# A nanobody against a Cystobacter FHA domain-containing protein

Target, an FHA domain-containing protein from Cystobacter: MGFSVVFIRSEPGFGGDTPMPLGTKTQVPAGVTVFLGRSTDAQIHMPDGTVARLHALLAVMPDKLRLLVVDLGSTNGIHAGGEQRQVTLLASGEEFRIANRYWFRVVLD

Starting nanobody, numbered sequentially along the chain: QVQLVESGGGLVQAGGSLRLSCAASGSTSGIVLMGWYRQAPGKQRELVAAIVINDFIIYADSVKGRFTLSRDNAKNTVYLQMNSLKPEDTAVYYCNVKQLEGYWGQGTQVTVSS

Structure prediction before any mutation:
């Protein structure tokens, strides 16, 4: 059991390019740690200068109903629920924003 | 509330080793990440190493292979073994936990001479 993390939109911006196609899904299985970042080692790879090399860590909580998202010290942060967060817990259907631009939805599989 | 106590810093010559420790006390249930950041003068605080909820360990690229993070769960303590130290490792090293708001220790100075 786990989550799918879906890239759903980019904020209206000054360029048309996105770091990945809209709708791109990344699996986060229970017991696995997934990275989001500019590093090619990140499973959610975002080759964009506003994204830190290791921007965020994602892991399924032990209850298997919530996804943990942790800011690893990024310059541009993570937002959820309208606020910048160092740590956030997301239920299925909830969203988070990376680098003030890139929105993801988390979906329980 | 979590209280953090760092220790183990000091002066060492290049190529030497130091071991930092950070003990957490208080309301320690629900810690999802515990580890070390550092800040050199005029620089932003940067991640060095951290242990996360599923025992996965993260290292900054600049310290991989030289630093080793470990944890003593019985004592709520993490240790950072720093080997092959370089002058660029000179910084104040802070222990950090991520829970609801994150907690920082007072810091311990590490200085590496050339």
């Amino acid at each position: 059991m786990g989550f799918s993390v879906v890239f759903i939109r980019s904020e209206p911006g000054f360029g048309g390019d996105t770091p990945m196609p809209l709708g791109t899904k990344t699996q986060v299985p229970a017991g696995v740690t997934v990275f989001l970042g500019r590093s090619t080692d990140a499973q959610i790879h975002m080759p964009d200068g506003t994204v830190a090399r290791l921007h965020a860590l994602l892991a399924v909580m032990p209850d298997k109903l919530r996804l943990l998202v942790v800011d690893l010290g990024s310059t541009n942060g993570i937002h959820a629920g309208g606020e910048q967060r160092q740590v956030t817990l997301l239920a299925s259907g909830e969203e988070f924003r990376i680098a003030n631009r890139y929105w993801f939805r988390v979906v329980l599989d | 509330q979590v209280q953090l106590v760092e220790s183990g810093g000091g002066l060492v010559q290049a190529g030497g080793s130091l071991r930092l420790s950070c003990a957490a006390s208080g309301s320690t249930s629900g810690i999802v990440l515990m580890g070390w950041y550092r800040q050199a003068p005029g620089k932003q605080r940067e991640l060095v190493a951290a242990i996360v909820i599923n025992d996965f360990i993260i290292y900054a690229d600049s310290v991989k292979g030289r630093f080793t993070l470990s944890r003593d769960n019985a004592k709520n303590t993490v240790y950072l073994q720093m080997n092959s130290l370089k002058p660029e490792d000179t910084a104040v090293y802070y222990c950090n936990v991520k829970q609801l708001e994150g907690y920082w220790g007072q810091g311990t100075q590490v200085t590496v001479s050339s």

All structures and binding effects described here are computed, and none has been measured.

## The CDR3 loop

Q: Round 1 makes Q99→R in the starting design, which serves as the reference, the best design so far. Binder Q99 only grazes target V87. What does a positive charge do here?

A: The ranking is essentially unchanged, so the reference stays. Arginine also just brushes V87, and its charge finds no partner.

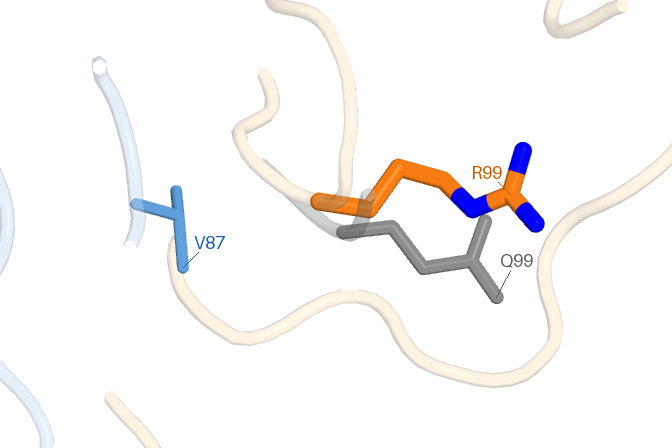
Q99→R beside target V87, with the old side chain in gray, the new one in orange and target residues in blue. Here and below, any dashes link polar atoms that lie close in one sampled model; the text counts only contacts that most of the models share.

Q: Binder E101 has no lasting contact with the target. How does E101→Q fare in round 2?

A: The predicted effect is neutral, and the substitution is dropped. Glutamine does not engage the target either. A new hydrogen bond from binder Q44 to target T75 brings no evident benefit.

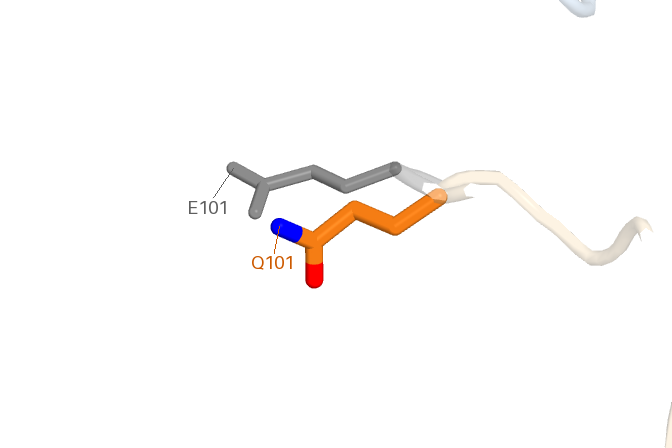
E101→Q, with no target residue near enough to draw.

## The CDRs and the target's strands

Q: Binder V52, in CDR2, rests against L57 on a target strand. What follows from V52→K in round 3?

A: It ranks level with the reference and is not kept. Lysine still meets L57, probably through its hydrocarbon stem. Binder F56 also reaches L57, while binder I53 loses target M61 and binder K98 loses target V87.

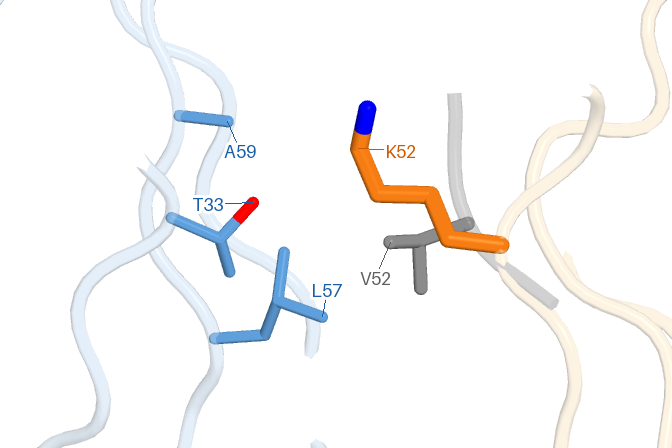
V52→K with target T33, L57 and A59.

Q: Round 4 tries V32→G in the binder's CDR1, where valine lies against target L68. What happens?

A: Predicted binding is weaker, and valine stays. The variant cannot be placed reliably on the target. Glycine removes a nonpolar contact and loosens the backbone, and either could explain the result.

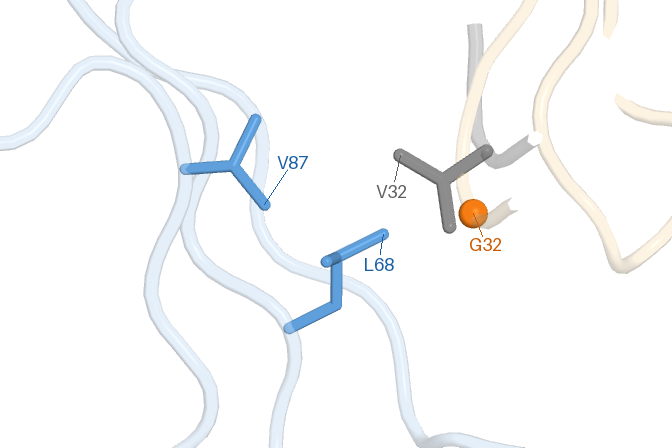
V32→G with target L68 and V87.

Q: Binder K98, in CDR3, lies across target V70 and V87 and hydrogen-bonds to target Q86. How does K98→F compare in round 5?

A: It ranks lower and is discarded. Its binding position is uncertain, so the reason is tentative: lysine offers a flexible nonpolar stem and a polar tip, a combination that a rigid ring lacks.

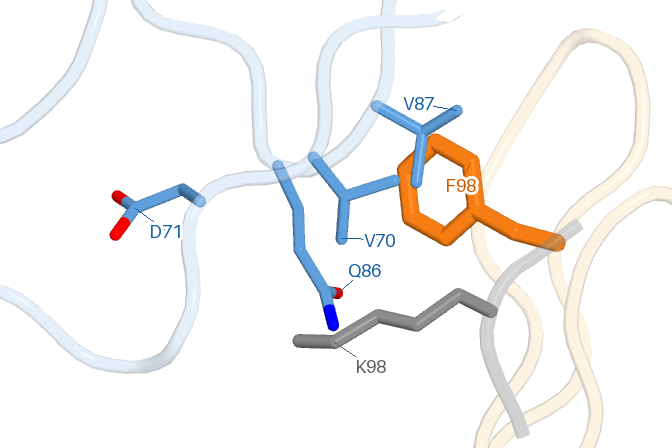
K98→F with target V70, D71, Q86 and V87.

Q: Round 6 makes S29→F at a binder CDR1 position with no regular target contact. Does the ranking move?

A: Hardly, and serine is retained. The ring finds nothing on the target to rest against, which likely explains the indifference.

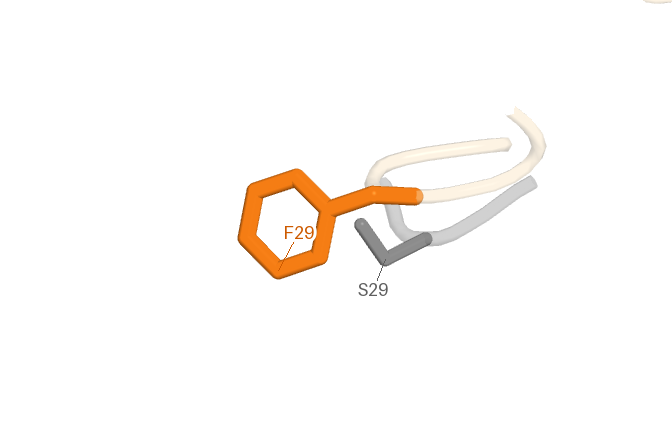
S29→F, with no target residue within drawing range.

## CDR1 and CDR2

Q: Binder F56, in CDR2, leans on target T33 and F35. What is the effect of F56→T in round 7?

A: The predicted effect is positive, and this design becomes the reference. Threonine gives up the ring's packing and hydrogen-bonds to T33. A small polar side chain appears to suit this loop residue's hydroxyl-bearing surroundings better than a bulky aromatic one.

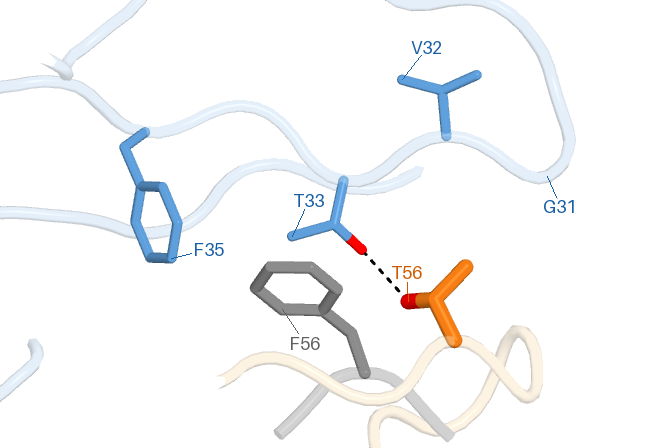
F56→T with target G31, V32, T33 and F35.

Q: In the new reference, binder V32 touches both L68 and V87 of the target. What does V32→G do in round 8?

A: Predicted binding is much weaker, so valine remains. Again no dependable complex emerges. The larger penalty is consistent with valine now bridging two nonpolar target residues.

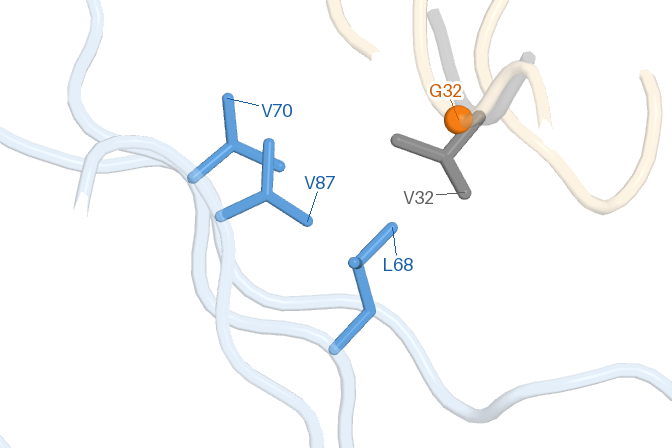
V32→G laid onto the earlier design's pose, with target L68, V70 and V87.

Q: Round 9 combines V32→Y + V52→F, replacing the binder valines that meet target L68 and V87, and target L57, respectively. How do two rings fare?

A: The pair ranks about equal to the reference and is not adopted. Binder Y32 adds target M61 to its contacts, and binder F52 adds target A59 and L68. The nanobody shifts: its Y37 meets target G73, and its Q44 and K98 hydrogen-bond to target T75 and the D71 backbone. Binder I53, however, leaves target M61 and P62, so gains and losses may cancel.

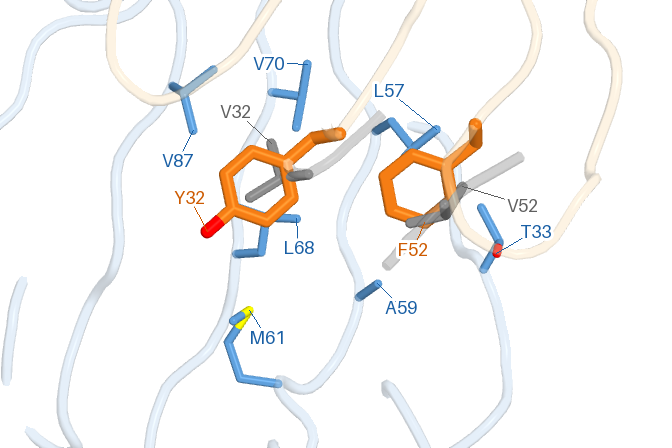
V32→Y + V52→F with target T33, L57, A59, M61, L68, V70 and V87.

Q: Binder L33, in CDR1, only skims target L57, V70 and L72. What comes of L33→F in round 10?

A: The variant ranks higher and takes over as the reference. Phenylalanine settles against L72 in a target loop. The larger nonpolar side chain probably closes a gap that leucine leaves open.

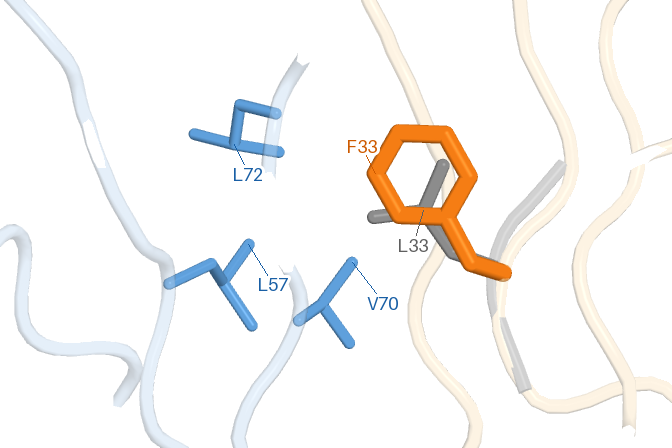
L33→F with target L57, V70 and L72.

Q: Round 11 tests V52→G, at the binder position that contacts target L57. What is the result?

A: The predicted effect is negative, and the reference holds. Glycine loses L57, while binder V32 loses target V87 and binder I53 loses target P62. Binder N54 trades its hydrogen bond to the target V32 backbone for one to target T33. It and binder T56 gain packing on that loop, apparently too little to make up for the lost nonpolar contacts.

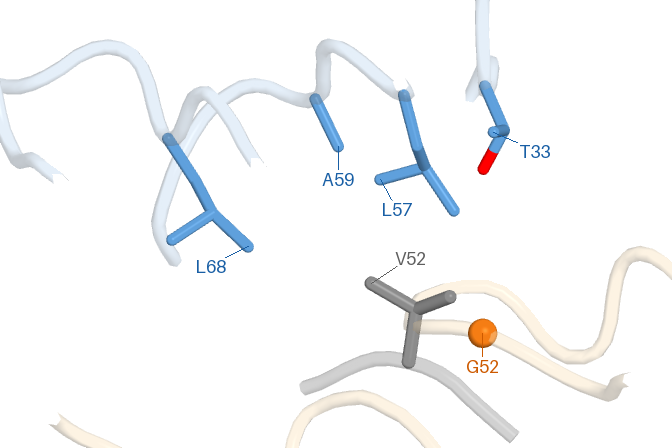
V52→G with target T33, L57, A59 and L68.

## CDR2 and CDR3

Q: Round 12 pairs D55→G + G102→Q. Binder D55 makes no consistent target contact, and binder G102 lightly touches target Q86. How does the pair rank?

A: Far higher, and both substitutions enter the reference. Binder Q102 lies against Q86 and hydrogen-bonds to it, as two amides readily can. G55 stays clear of the target but could ease the CDR2 turn. Neither is tested alone, so the credit cannot be divided.

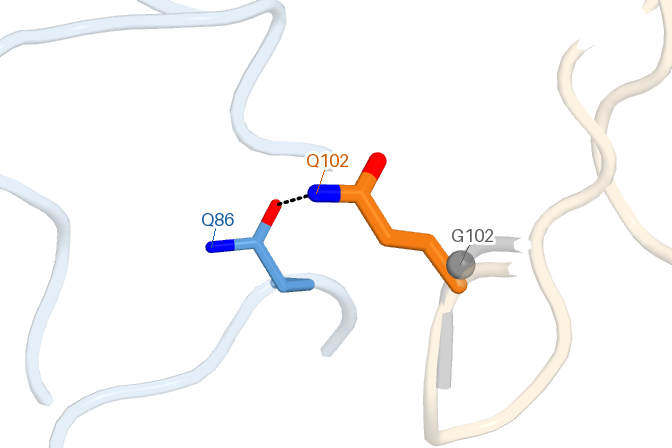
G102→Q beside target Q86.

Q: Binder I53 sits against target M61 and P62, and binder L100 brushes target Q86 and V87. What does I53→F + L100→R do in round 13?

A: Predicted binding is far weaker, and both are rejected. Binder F53 adds target A59 and L68, but binder R100 lands near the like charge of target R85. Binder V32, N54 and I58 each lose a contact, while others appear, including a salt bridge from binder D61 to target R53. Repulsion and crowding by the ring are both plausible causes.

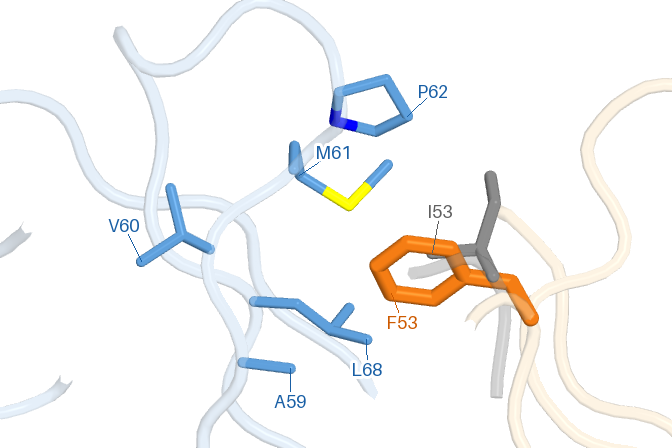
I53→F with target A59, V60, M61, P62 and L68.

## Around target L72 and the G31–T33 loop

Q: Binder F33 rests on target L72. How does F33→R perform in round 14?

A: It ranks far lower, so phenylalanine is kept. The modelling yields no trustworthy placement. A charged group is probably a poor match for the nonpolar patch formed by target L57, V70 and L72.

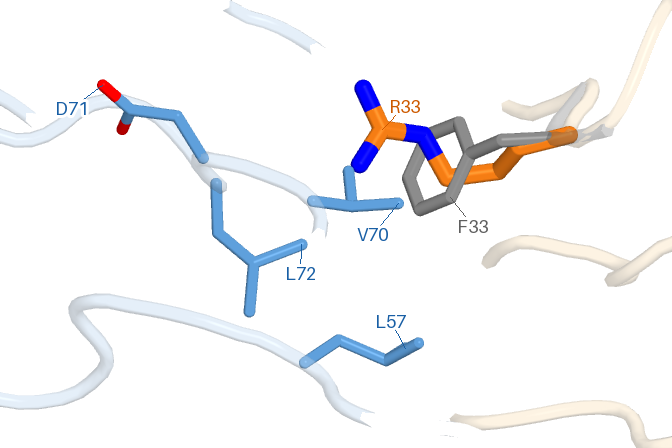
F33→R laid onto the earlier design's pose, with target L57, V70, D71 and L72.

Q: Round 15 makes F33→L + N54→H. Binder F33 contacts target L72, and binder N54 hydrogen-bonds to the backbone of target V32. What is the outcome?

A: The predicted effect is negative, and neither is carried forward. Leucine only skims target L57 and L72, and histidine lies against target G31 and V32 without the hydrogen bond. Binder I53 and I58 also swap some partners. Undoing round 10 could account for the decline, so histidine's share is unknown.

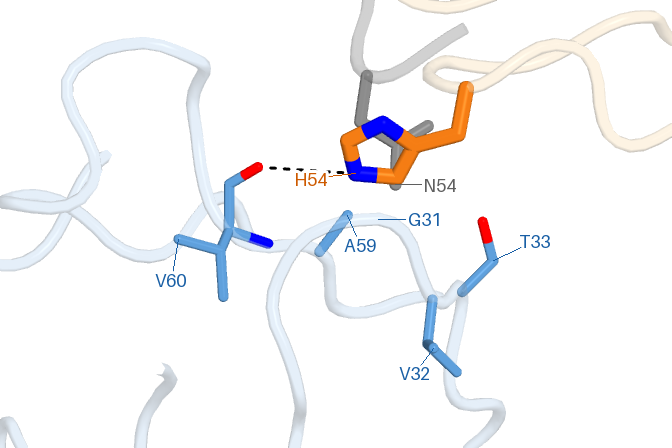
N54→H with target G31, V32, T33, A59 and V60.

Q: Round 16 changes that backbone-bonding binder asparagine alone, with N54→R. What happens?

A: Predicted binding is much weaker, and asparagine stays. Arginine loses the hydrogen bond and makes only glancing contacts with target A30, G31, V60, M61, P62 and K64. Binder I53 moves from target P62 toward A59 and L68, and binder I58 loses target T33. A short amide seems to fit this backbone site in a way that the long, charged chain does not.

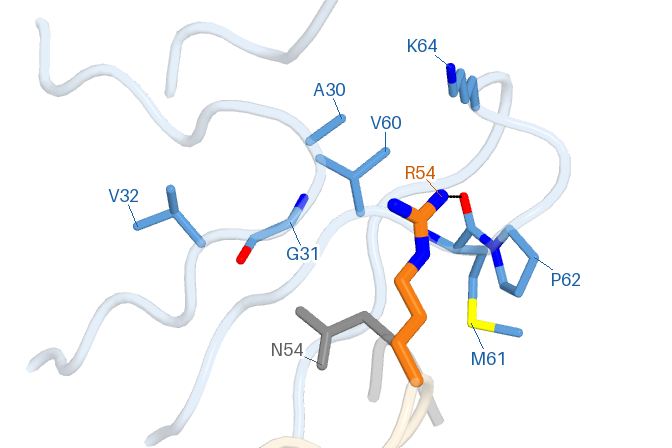
N54→R with target A30, G31, V32, V60, M61, P62 and K64.

## The strands bearing target L57 and V70

Q: Round 17 applies V52→F by itself to the binder valine facing target L57. How does it compare?

A: It ranks far below the reference and is dropped, with no reliable binding geometry. The same ring is tolerated in round 9, but there it comes with binder Y32, a shifted pose and the smaller L33. Crowding in the present setting is a possible, untested explanation.

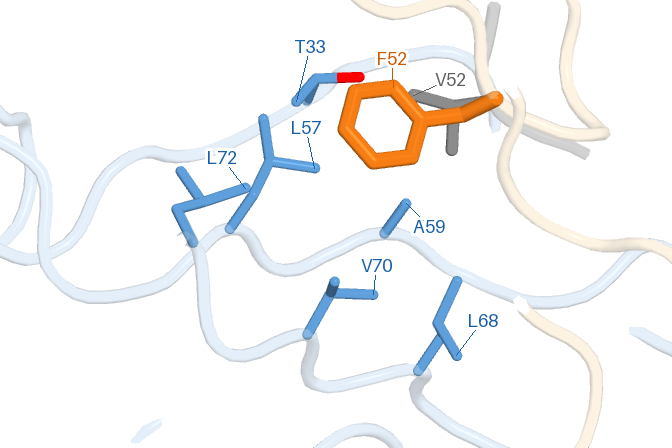
V52→F with target T33, L57, A59, L68, V70 and L72.

Q: Binder K98 spans target V70 and V87, while binder L100 grazes target Q86 and V87. What does K98→S + L100→T bring in round 18?

A: The predicted effect is strongly negative, so the reference stands. The complex is too uncertain to read contacts from. Both replacements are short and polar and probably leave the valines uncovered. Round 5 makes K98 a suspect, but L100 may matter too.

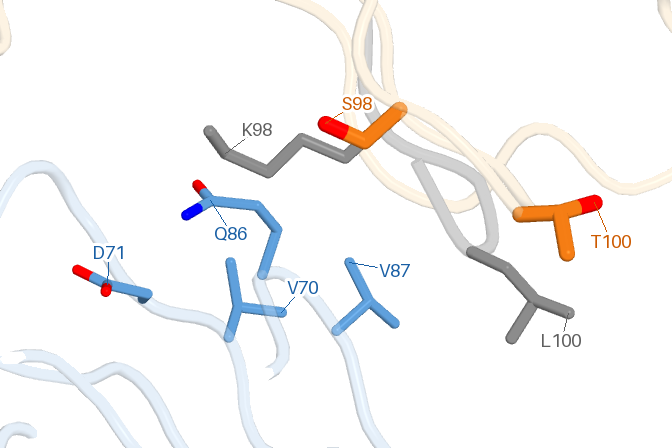
K98→S + L100→T laid onto the earlier design's pose, with target V70, D71, Q86 and V87.

Q: Binder I58, in CDR2, touches target T33, F35 and L57. What does I58→Y do in round 19?

A: Predicted binding is about the same, and isoleucine is retained. Tyrosine keeps F35 and trades T33 and L57 for target L54, while binder F33 picks up L57. The exchange looks roughly even.

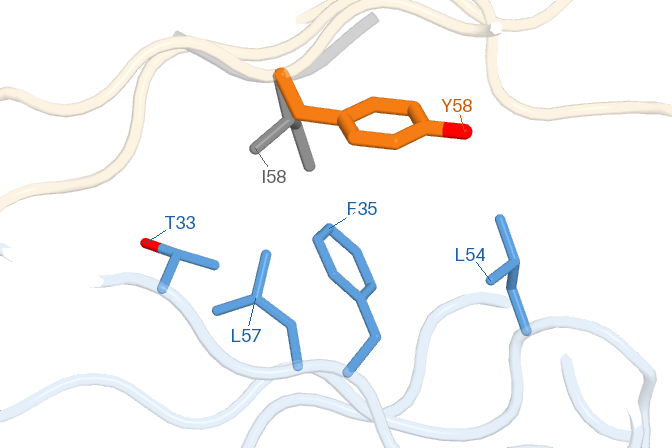
I58→Y with target T33, F35, L54 and L57.

## What the target wants from a binder

The best design is the reference from round 12, carrying L33→F + D55→G + F56→T + G102→Q. It ranks far above the start, and its interface is predicted with confidence.

Final nanobody: QVQLVESGGGLVQAGGSLRLSCAASGSTSGIVFMGWYRQAPGKQRELVAAIVINGTIIYADSVKGRFTLSRDNAKNTVYLQMNSLKPEDTAVYYCNVKQLEQYWGQGTQVTVSS

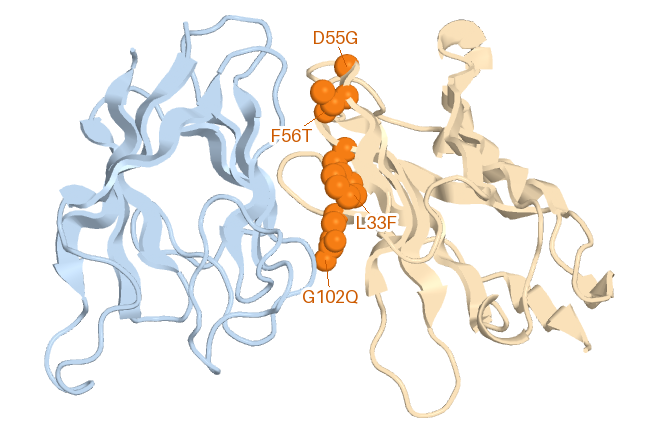
The whole final complex, with the target in pale blue, the binder in pale orange and side chains that differ from the start as orange spheres.

The predictions favor well-fitted nonpolar side chains over the target's hydrophobic face. Binder V32 covers target L68 and V87, and binder F33 meets target L72 alongside framework Y37 and L47. Binder V52 faces target L57, binder I53 meets target M61 and P62, and binder I58, where tyrosine also serves, reaches target F35. The long stem of binder K98 spans target V70 and V87.

Around that face, they favor neutral hydrogen-bonding groups: binder N54 for the target V32 backbone, binder T56 for target T33, and binder Q102, introduced together with G55, for target Q86.

They disfavor glycine at binder positions 32 and 52, arginine at 33 and 54, and phenylalanine at 98, or at 52 as a lone change to the final design. The pairs I53→F + L100→R and K98→S + L100→T are also best avoided. The substitutions tried at binder positions 29, 99 and 101, which have little or no target contact, make little predicted difference.